Substitutions in a minibinder against a Clostridium estertheticum hydrolase

The target was an alpha/beta hydrolase from Clostridium estertheticum, or possibly one domain of it.

Target sequence: MVYDPAIEIKKLTIPLLIIQGTTDLQVNVDDATVLKNSNPDAVLKIIDGMNHVLKDAPIEQEKNLKTYGNPKLPLSSMFKESLINFMKDTFKL

Starting minibinder: MKLTKKKVLKMMKKSIKKFARKLAKKYFKKRSMKIRFLFGNGVAFVVTKEGEEEVEEDSNAPFVVFIPFGGKNDDIYDLLN

Predicted structure:
Amino acid sequence: MVYDPAIEIKKLTIPLLIIQGTTDLQVNVDDATVLKNSNPDAVLKIIDGMNHVLKDAPIEQEKNLKTYGNPKLPLSSMFKESLINFMKDTFKL
Amino acid sequence: MKLTKKKVLKMMKKSIKKFARKLAKKYFKKRSMKIRFLFGNGVAFVVTKEGEEEVEEDSNAPFVVFIPFGGKNDDIYDLLN
């Protein structure tokens, strides 16, 4: 019934990337660190200036939340780069 | 514009799926990349190699990208409107 991401992450035996932004208003870096500790083999990537919806945004609440509903704003370039690098490393591309 | 947690999540999934398809085309040729939610708290990518059977269990997927999405601050979605 109750979903606990730490329990699910601990069970994973495959390559795992955990991504967390520093301007996320809803989940902080400490929460992502707890998840990383649940599976030490996981790669934790902390992305400076990325918010909860994976967009570049300042920590100021009004400006940050404004990005949530704007589909024209791109995904953080650091998010995209982190995912590409993880896949390249994992699959030796 | 009325934004809910569900609509925000749907928009984010759409953006991630679009990027994932670009990556699969560029780097994985005849592979597929699927996105799975870890029940309200994350987004997982499931990539299969050419010739491999798709895996239903997350523990057997080729890799997972977890993005913490669910948290205790769901009240923030009330501020979107």

Every structure and every effect on binding described here was inferred by computation, and none was observed in an experiment.

The first step was S59->E/P62->N, in the binder's loops. S59 had no lasting contact with the target, while P62 rested against target F91. The variant ranked about level with the starting design, which remained the baseline. E59 found no partner, and N62 left F91 and only grazed target I14 and P15, so that proline contact seemed dispensable.

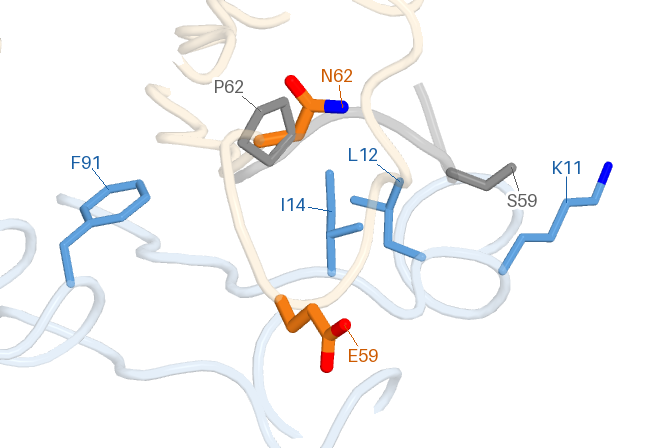
S59->E/P62->N, with old side chains in gray, new ones in orange, and target K11, L12, I14 and F91 in blue. These views use one predicted model apiece and draw its polar contacts as dashes; the text goes by what most predictions agree on, which may be fewer bonds.

Next came L3->T/P68->M, also in loops. Binder L3 lay against target G69, and binder P68 against target V27 and L35. The modelled interface was essentially unchanged, and the baseline stood. T3 just brushed G69, M68 settled on nothing, and binder F69 came off target H52. The contacts did not explain why these losses cost so little.

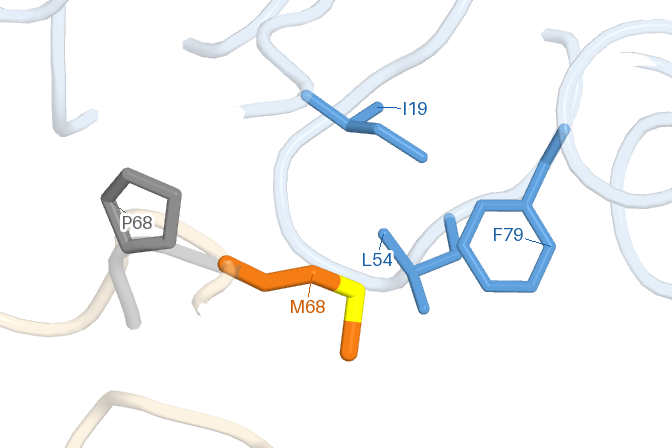
P68->M near target I19, L54 and F79, with the old binder laid onto the new pose.

Step three was F39->Y/G70->Q. F39, on the binder's first strand, leaned on target Y3, and the loop residue G70 skimmed target V27. The pair performed much like the baseline in silico and was not kept. Y39 lost Y3, and Q70 reached Y3 and V27 only faintly, suggesting that the first strand's hold on Y3 mattered little.

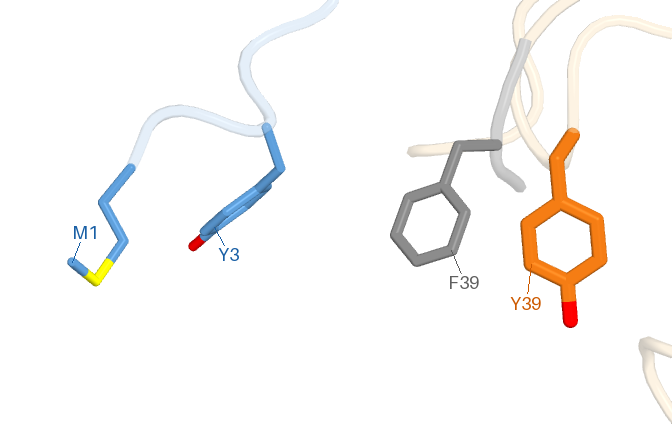
F39->Y beside target M1 and Y3.

In step four, F63->Y/Y77->S, two aromatics changed. F63, on the binder's fourth strand, sat among target P15, F86, M87 and F91. Y77, on its second helix, hydrogen-bonded to target Q26 and packed against Q26 and Y68. This variant ranked worse and was dropped. Y63 traded F86 for T90, and S77 made no persistent contact. A hydroxyl in a greasy patch could have been responsible, as could the loss of the large ring at 77.

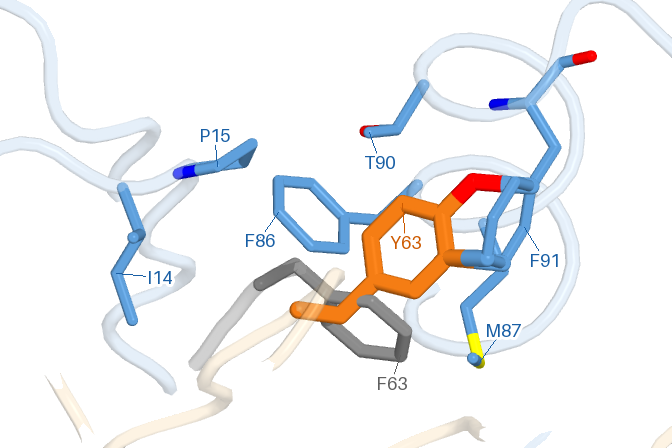
F63->Y among target I14, P15, F86, M87, T90 and F91.

Step five was R31->K/F39->L. The binder's loop residue R31 had only a glancing contact with target F91, and F39 had its contact with target Y3. The ranking hardly moved, so the baseline stayed. Neither new side chain engaged the target, again suggesting that the ring at 39 was expendable.

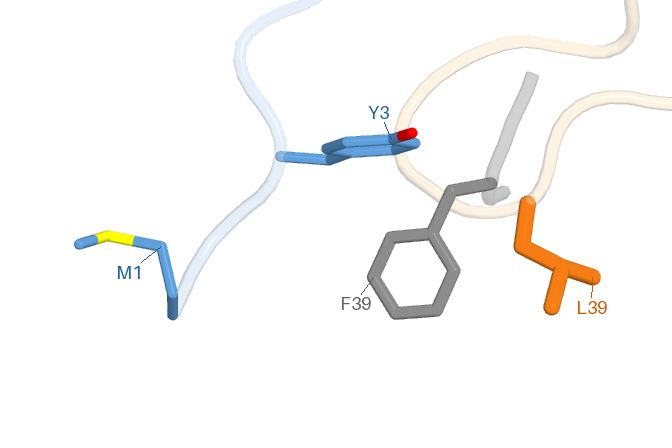
F39->L beside target M1 and Y3.

With R31->F/N41->F, step six put phenylalanines in two binder loops, where R31 had grazed target F91 and N41 had touched target P5. No real change in stability was predicted, and neither substitution was retained. F31 found no partner, while F41 spread over target Y3, P5 and E8. Extra contact near the target's N-terminus apparently bought little.

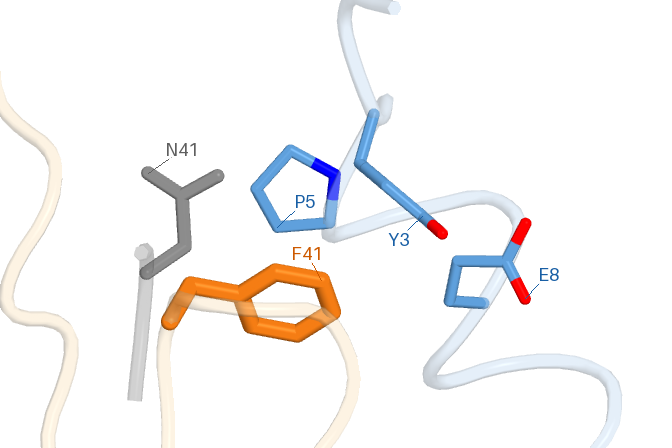
N41->F with target Y3, P5 and E8.

Step seven was T48->S/F66->Y. T48, on the binder's second strand, made no regular contact with the target. F66, on the fourth strand, packed against target P5, I9 and L35, and its backbone hydrogen-bonded to L17 and I19, pairing with a target strand. The modelled interface improved greatly, and this variant became the baseline.

Y66 kept all those contacts and added target I18, while S48 stayed out of the interface. Elsewhere, binder I35 and F37 came onto target M87 and L83, and binder M33 moved from M87 to F91, although binder F39 and F45 lost their contacts. Tyrosine preserves the flat ring and adds a polar tip, which may have seated the strand better. Still, F66 had reached I18 in step six without benefit, and an indirect contribution from S48 could not be excluded.

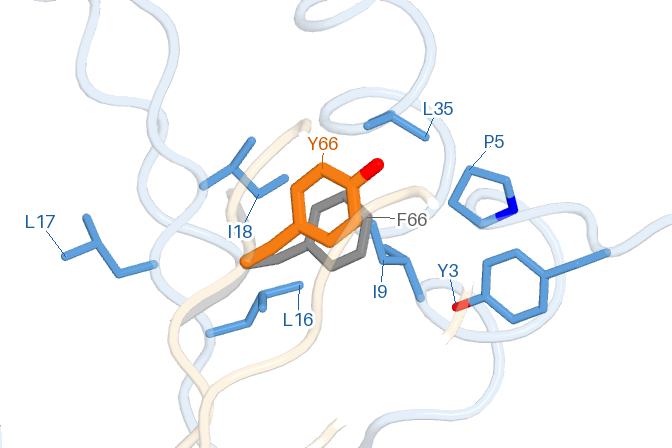
F66->Y among target Y3, P5, I9, L16, L17, I18 and L35.

Step eight applied G42->E/Y66->H to that design. G42, on the binder's second strand, was marginally in touch with target Y3, and Y66 bridged target P5, I9, I18 and L35. The variant underperformed in silico and was set aside. E42 had no stable partner. H66 held the backbone pairing, I9 and I18, but let go of P5 and L35, plausibly because its ring is smaller and more polar.

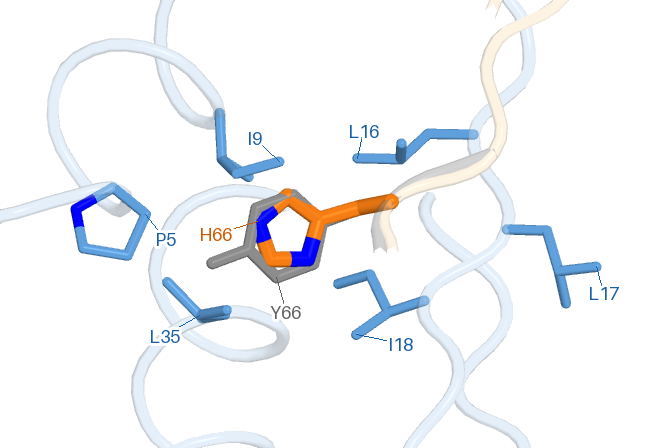
Y66->H among target P5, I9, L16, L17, I18 and L35.

Step nine, Y66->R/Y77->E, put charges in place of two binder tyrosines, one on the paired strand beside target I9 and L35, the other against target Q26 and Y68. The pair was predicted to destabilize the complex severely and was discarded. The binder shifted, and neither new residue held a contact, so even the backbone bonds at 66 vanished. Burying charge against hydrophobic side chains is costly, which probably contributed.

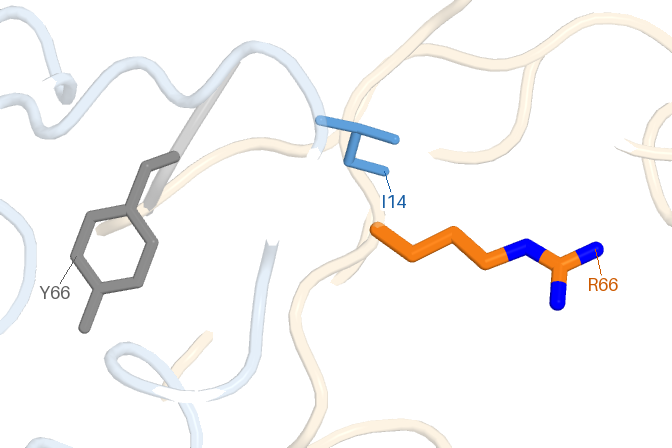
Y66->R near target I14, with the old binder laid onto the new pose.

Step ten, P62->I/P68->L, replaced the prolines flanking the binder's fourth strand. In the baseline, P62 touched target F91, and P68 touched target I19 and V27. The modelled interface deteriorated, so both prolines stayed. I62 kept F91, and L68 reached target V27, D31, A32 and L35, but binder M33, I35 and F37 all lost their contacts. The bulkier leucine may have made local gains at the expense of the wider fit.

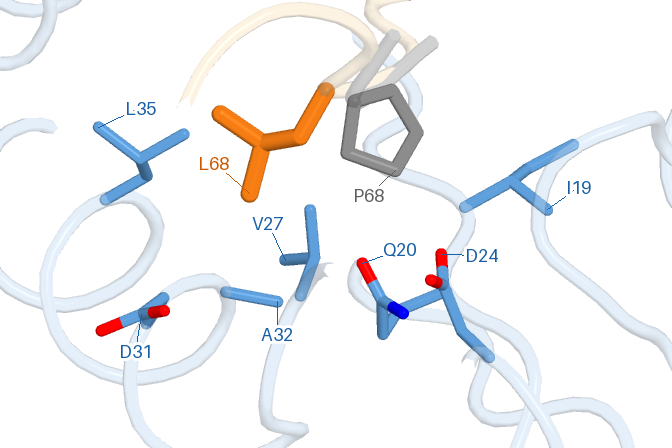
P68->L among target I19, Q20, D24, V27, D31, A32 and L35.

Step eleven was V64->F/Y77->L. Binder V64 nestled against target L12, I14 and L16, with backbone bonds to P15 and L17, and Y77 lay on target Q26 and Y68. The variant ranked far worse and was not carried forward. F64 kept the backbone bonds but lost L16, whereas L77 retained both of the tyrosine's partners. That hinted at a ring too large for the valine's space, though neither substitution was tested alone.

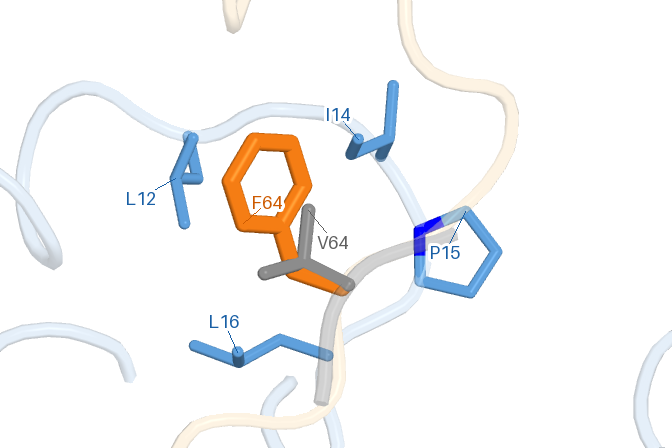
V64->F with target L12, I14, P15 and L16.

Then came F63->K/L79->I. Binder F63 occupied the patch formed by target P15, F86, M87 and F91, and L79, on the second helix, touched target L65. This combination underperformed by a wide margin, leaving the baseline in place. I79 still touched L65, while K63 exchanged M87 for T90. Lysine's charged tip likely suited these nonpolar surroundings poorly.

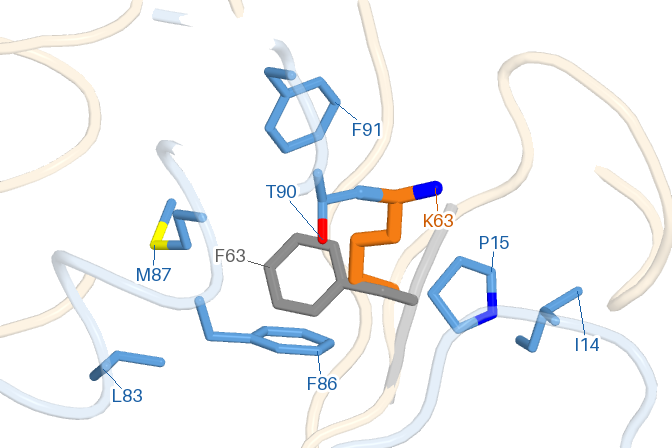
F63->K among target I14, P15, L83, F86, M87, T90 and F91.

Step thirteen was M33->I/Y66->V. The binder's loop residue M33 leaned on target F91, and Y66 spanned target P5, I9, I18 and L35. A large destabilization was predicted, and the variant was dropped. I33 lost F91, and V66 touched only target I9 and L16, although its backbone bonds survived. Valine is comfortable in a strand, but was probably too short to replace the ring.

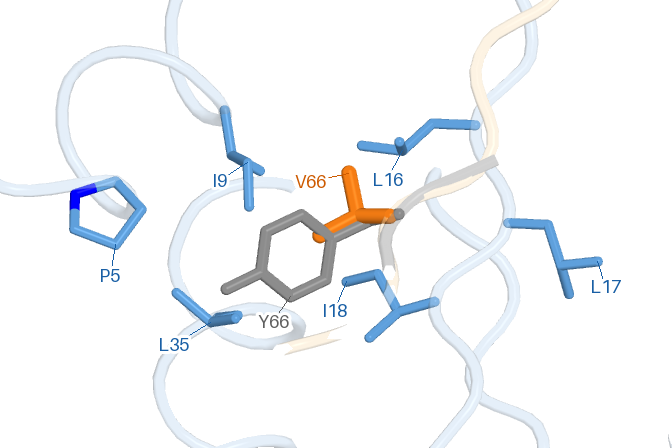
Y66->V among target P5, I9, L16, L17, I18 and L35.

In step fourteen, F63->L/I76->L, binder F63 again gave up its place against target P15, F86, M87 and F91. I76, on the second helix, had packed against target L25, Q26 and L65. The modelled interface deteriorated sharply, and the baseline was kept. L63, like the lysine, gained T90 and lost M87, and L76 lost L65. Both side chains remained hydrophobic, so shape was the likelier problem.

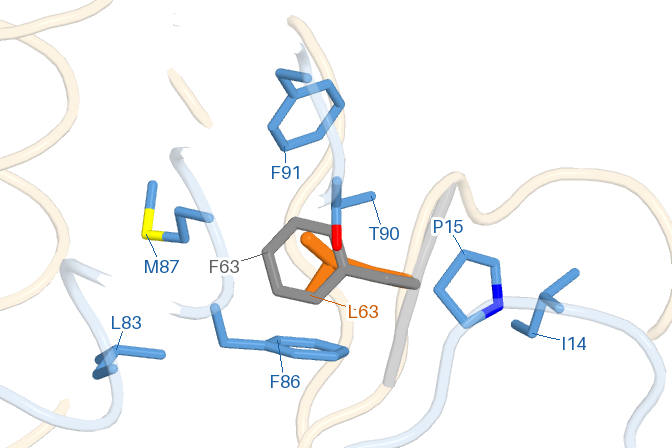
F63->L among target I14, P15, L83, F86, M87, T90 and F91.

Step fifteen was I16->H/Y77->R. I16, on the binder's first helix, packed against target L54, and Y77 against target Q26 and Y68. The variant ranked far below the baseline and was abandoned. No reliable bound arrangement emerged, so there were no new contacts to interpret. Making two packing residues more polar at once may have been too disruptive.

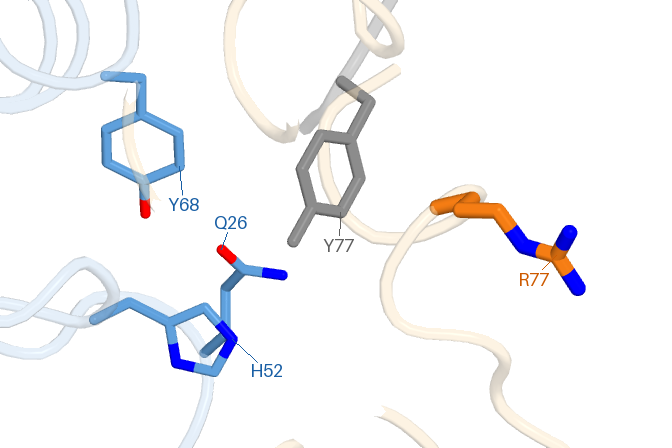
Y77->R near target Q26, H52 and Y68, with the variant laid onto the earlier design's pose.

Step sixteen was F63->M/L79->K, replacing the binder's ring against target P15, F86, M87 and F91 and its leucine against target L65. The variant outperformed the baseline in silico and took its place. M63 released P15 and gained T90 while holding F86, M87 and F91, a trio that tyrosine, lysine and leucine had each failed to keep whole. Methionine's flexible, nonpolar chain may have followed that surface better. K79 only brushed target Q61 and L65 and may have been comfortable facing solvent, so the credit could not be divided.

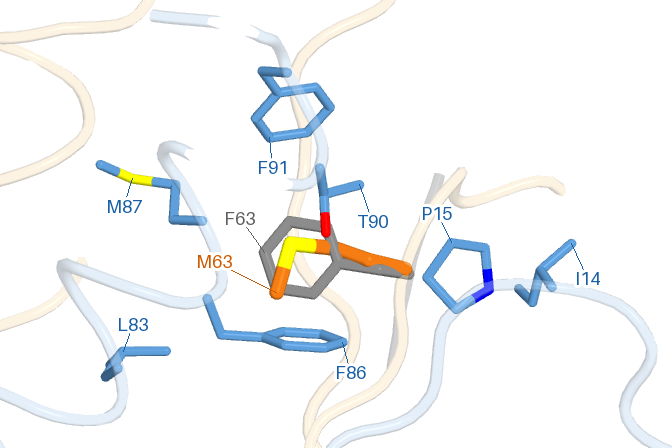
F63->M among target I14, P15, L83, F86, M87, T90 and F91.

Step seventeen added F28->Y/Y66->M to that design. The binder's loop residue F28 lay on target M87 and F91, and Y66 still contacted target P5, I9, I18 and L35. The change was predicted to destabilize the complex strongly and was not adopted. Y28 kept its partners and added target L93. M66 held I9, I18 and the backbone bonds but, like histidine, lost P5 and L35. Hydrophobicity without a broad ring seemed insufficient here.

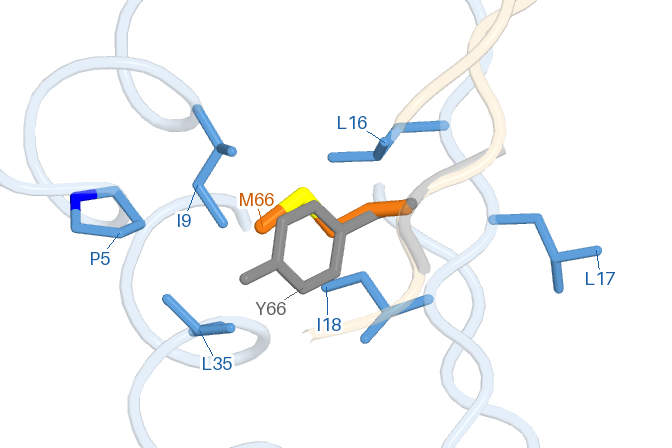
Y66->M among target P5, I9, L16, L17, I18 and L35.

Step eighteen was L38->I/P68->Q. L38, on the binder's first strand, scarcely reached target Y3, while P68 packed against target I19 and made a backbone hydrogen bond to target H52. The modelled interface deteriorated greatly, and the baseline stood. I38 had no lasting contact, Q68 touched only target V27, and binder K72 and N73 lost their backbone bonds to target Q26. Proline may have helped shape this loop in the current baseline, although the starting design had tolerated methionine there.

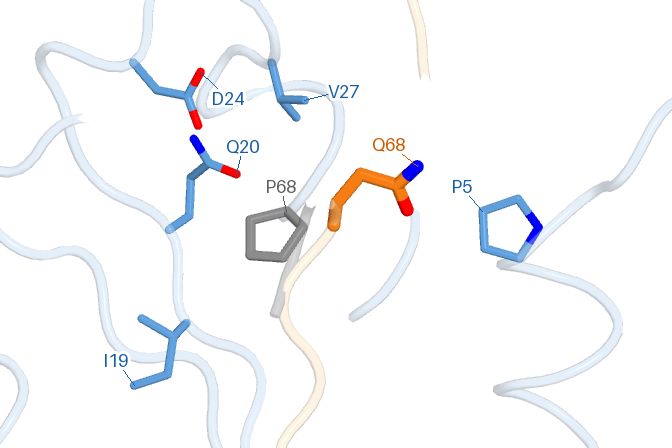
P68->Q among target P5, I19, Q20, D24 and V27.

The best design overall came from step sixteen and carried T48->S/F63->M/F66->Y/L79->K. It ranked far better than the start, with a confidently predicted interface.

Final minibinder: MKLTKKKVLKMMKKSIKKFARKLAKKYFKKRSMKIRFLFGNGVAFVVSKEGEEEVEEDSNAPMVVYIPFGGKNDDIYDKLN

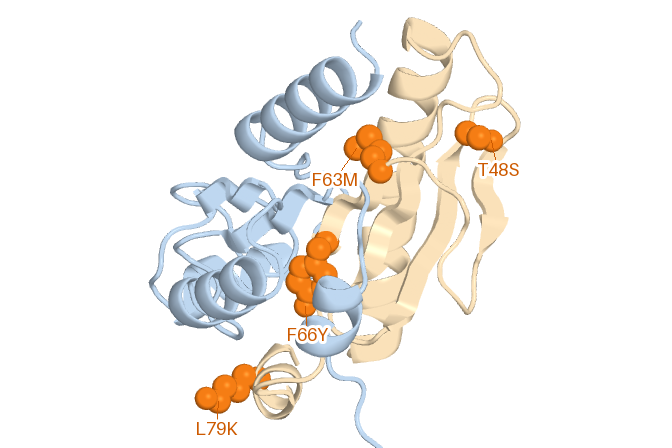
The whole final complex, with the target in pale blue, the binder in pale orange, and side chains that differ from the start as orange spheres.

Taken together, the predictions favored a binder strand paired with the target's backbone at P15, L17 and I19. Along that strand they favored tyrosine at 66, reaching target P5, I9, I18 and L35, a compact valine at 64, and methionine at 63, covering target F86, M87, T90 and F91. Around it, the preferred designs kept proline at binder 68, isoleucine at 16 and 76, and tyrosine at 77 against target Q26 and Y68. They also laid binder I35 and F37 on target M87 and L83, contacts that many lower-ranked variants lost.

Because substitutions came in pairs, each preference remained an inference. The predictions argued against charge at binder 63, 66 or 77, against smaller or nonaromatic residues at 66, and against extra bulk at 64. They gave little reward for reaching toward target Y3, and favored preserving the fit of the whole interface over adding contacts at any one spot.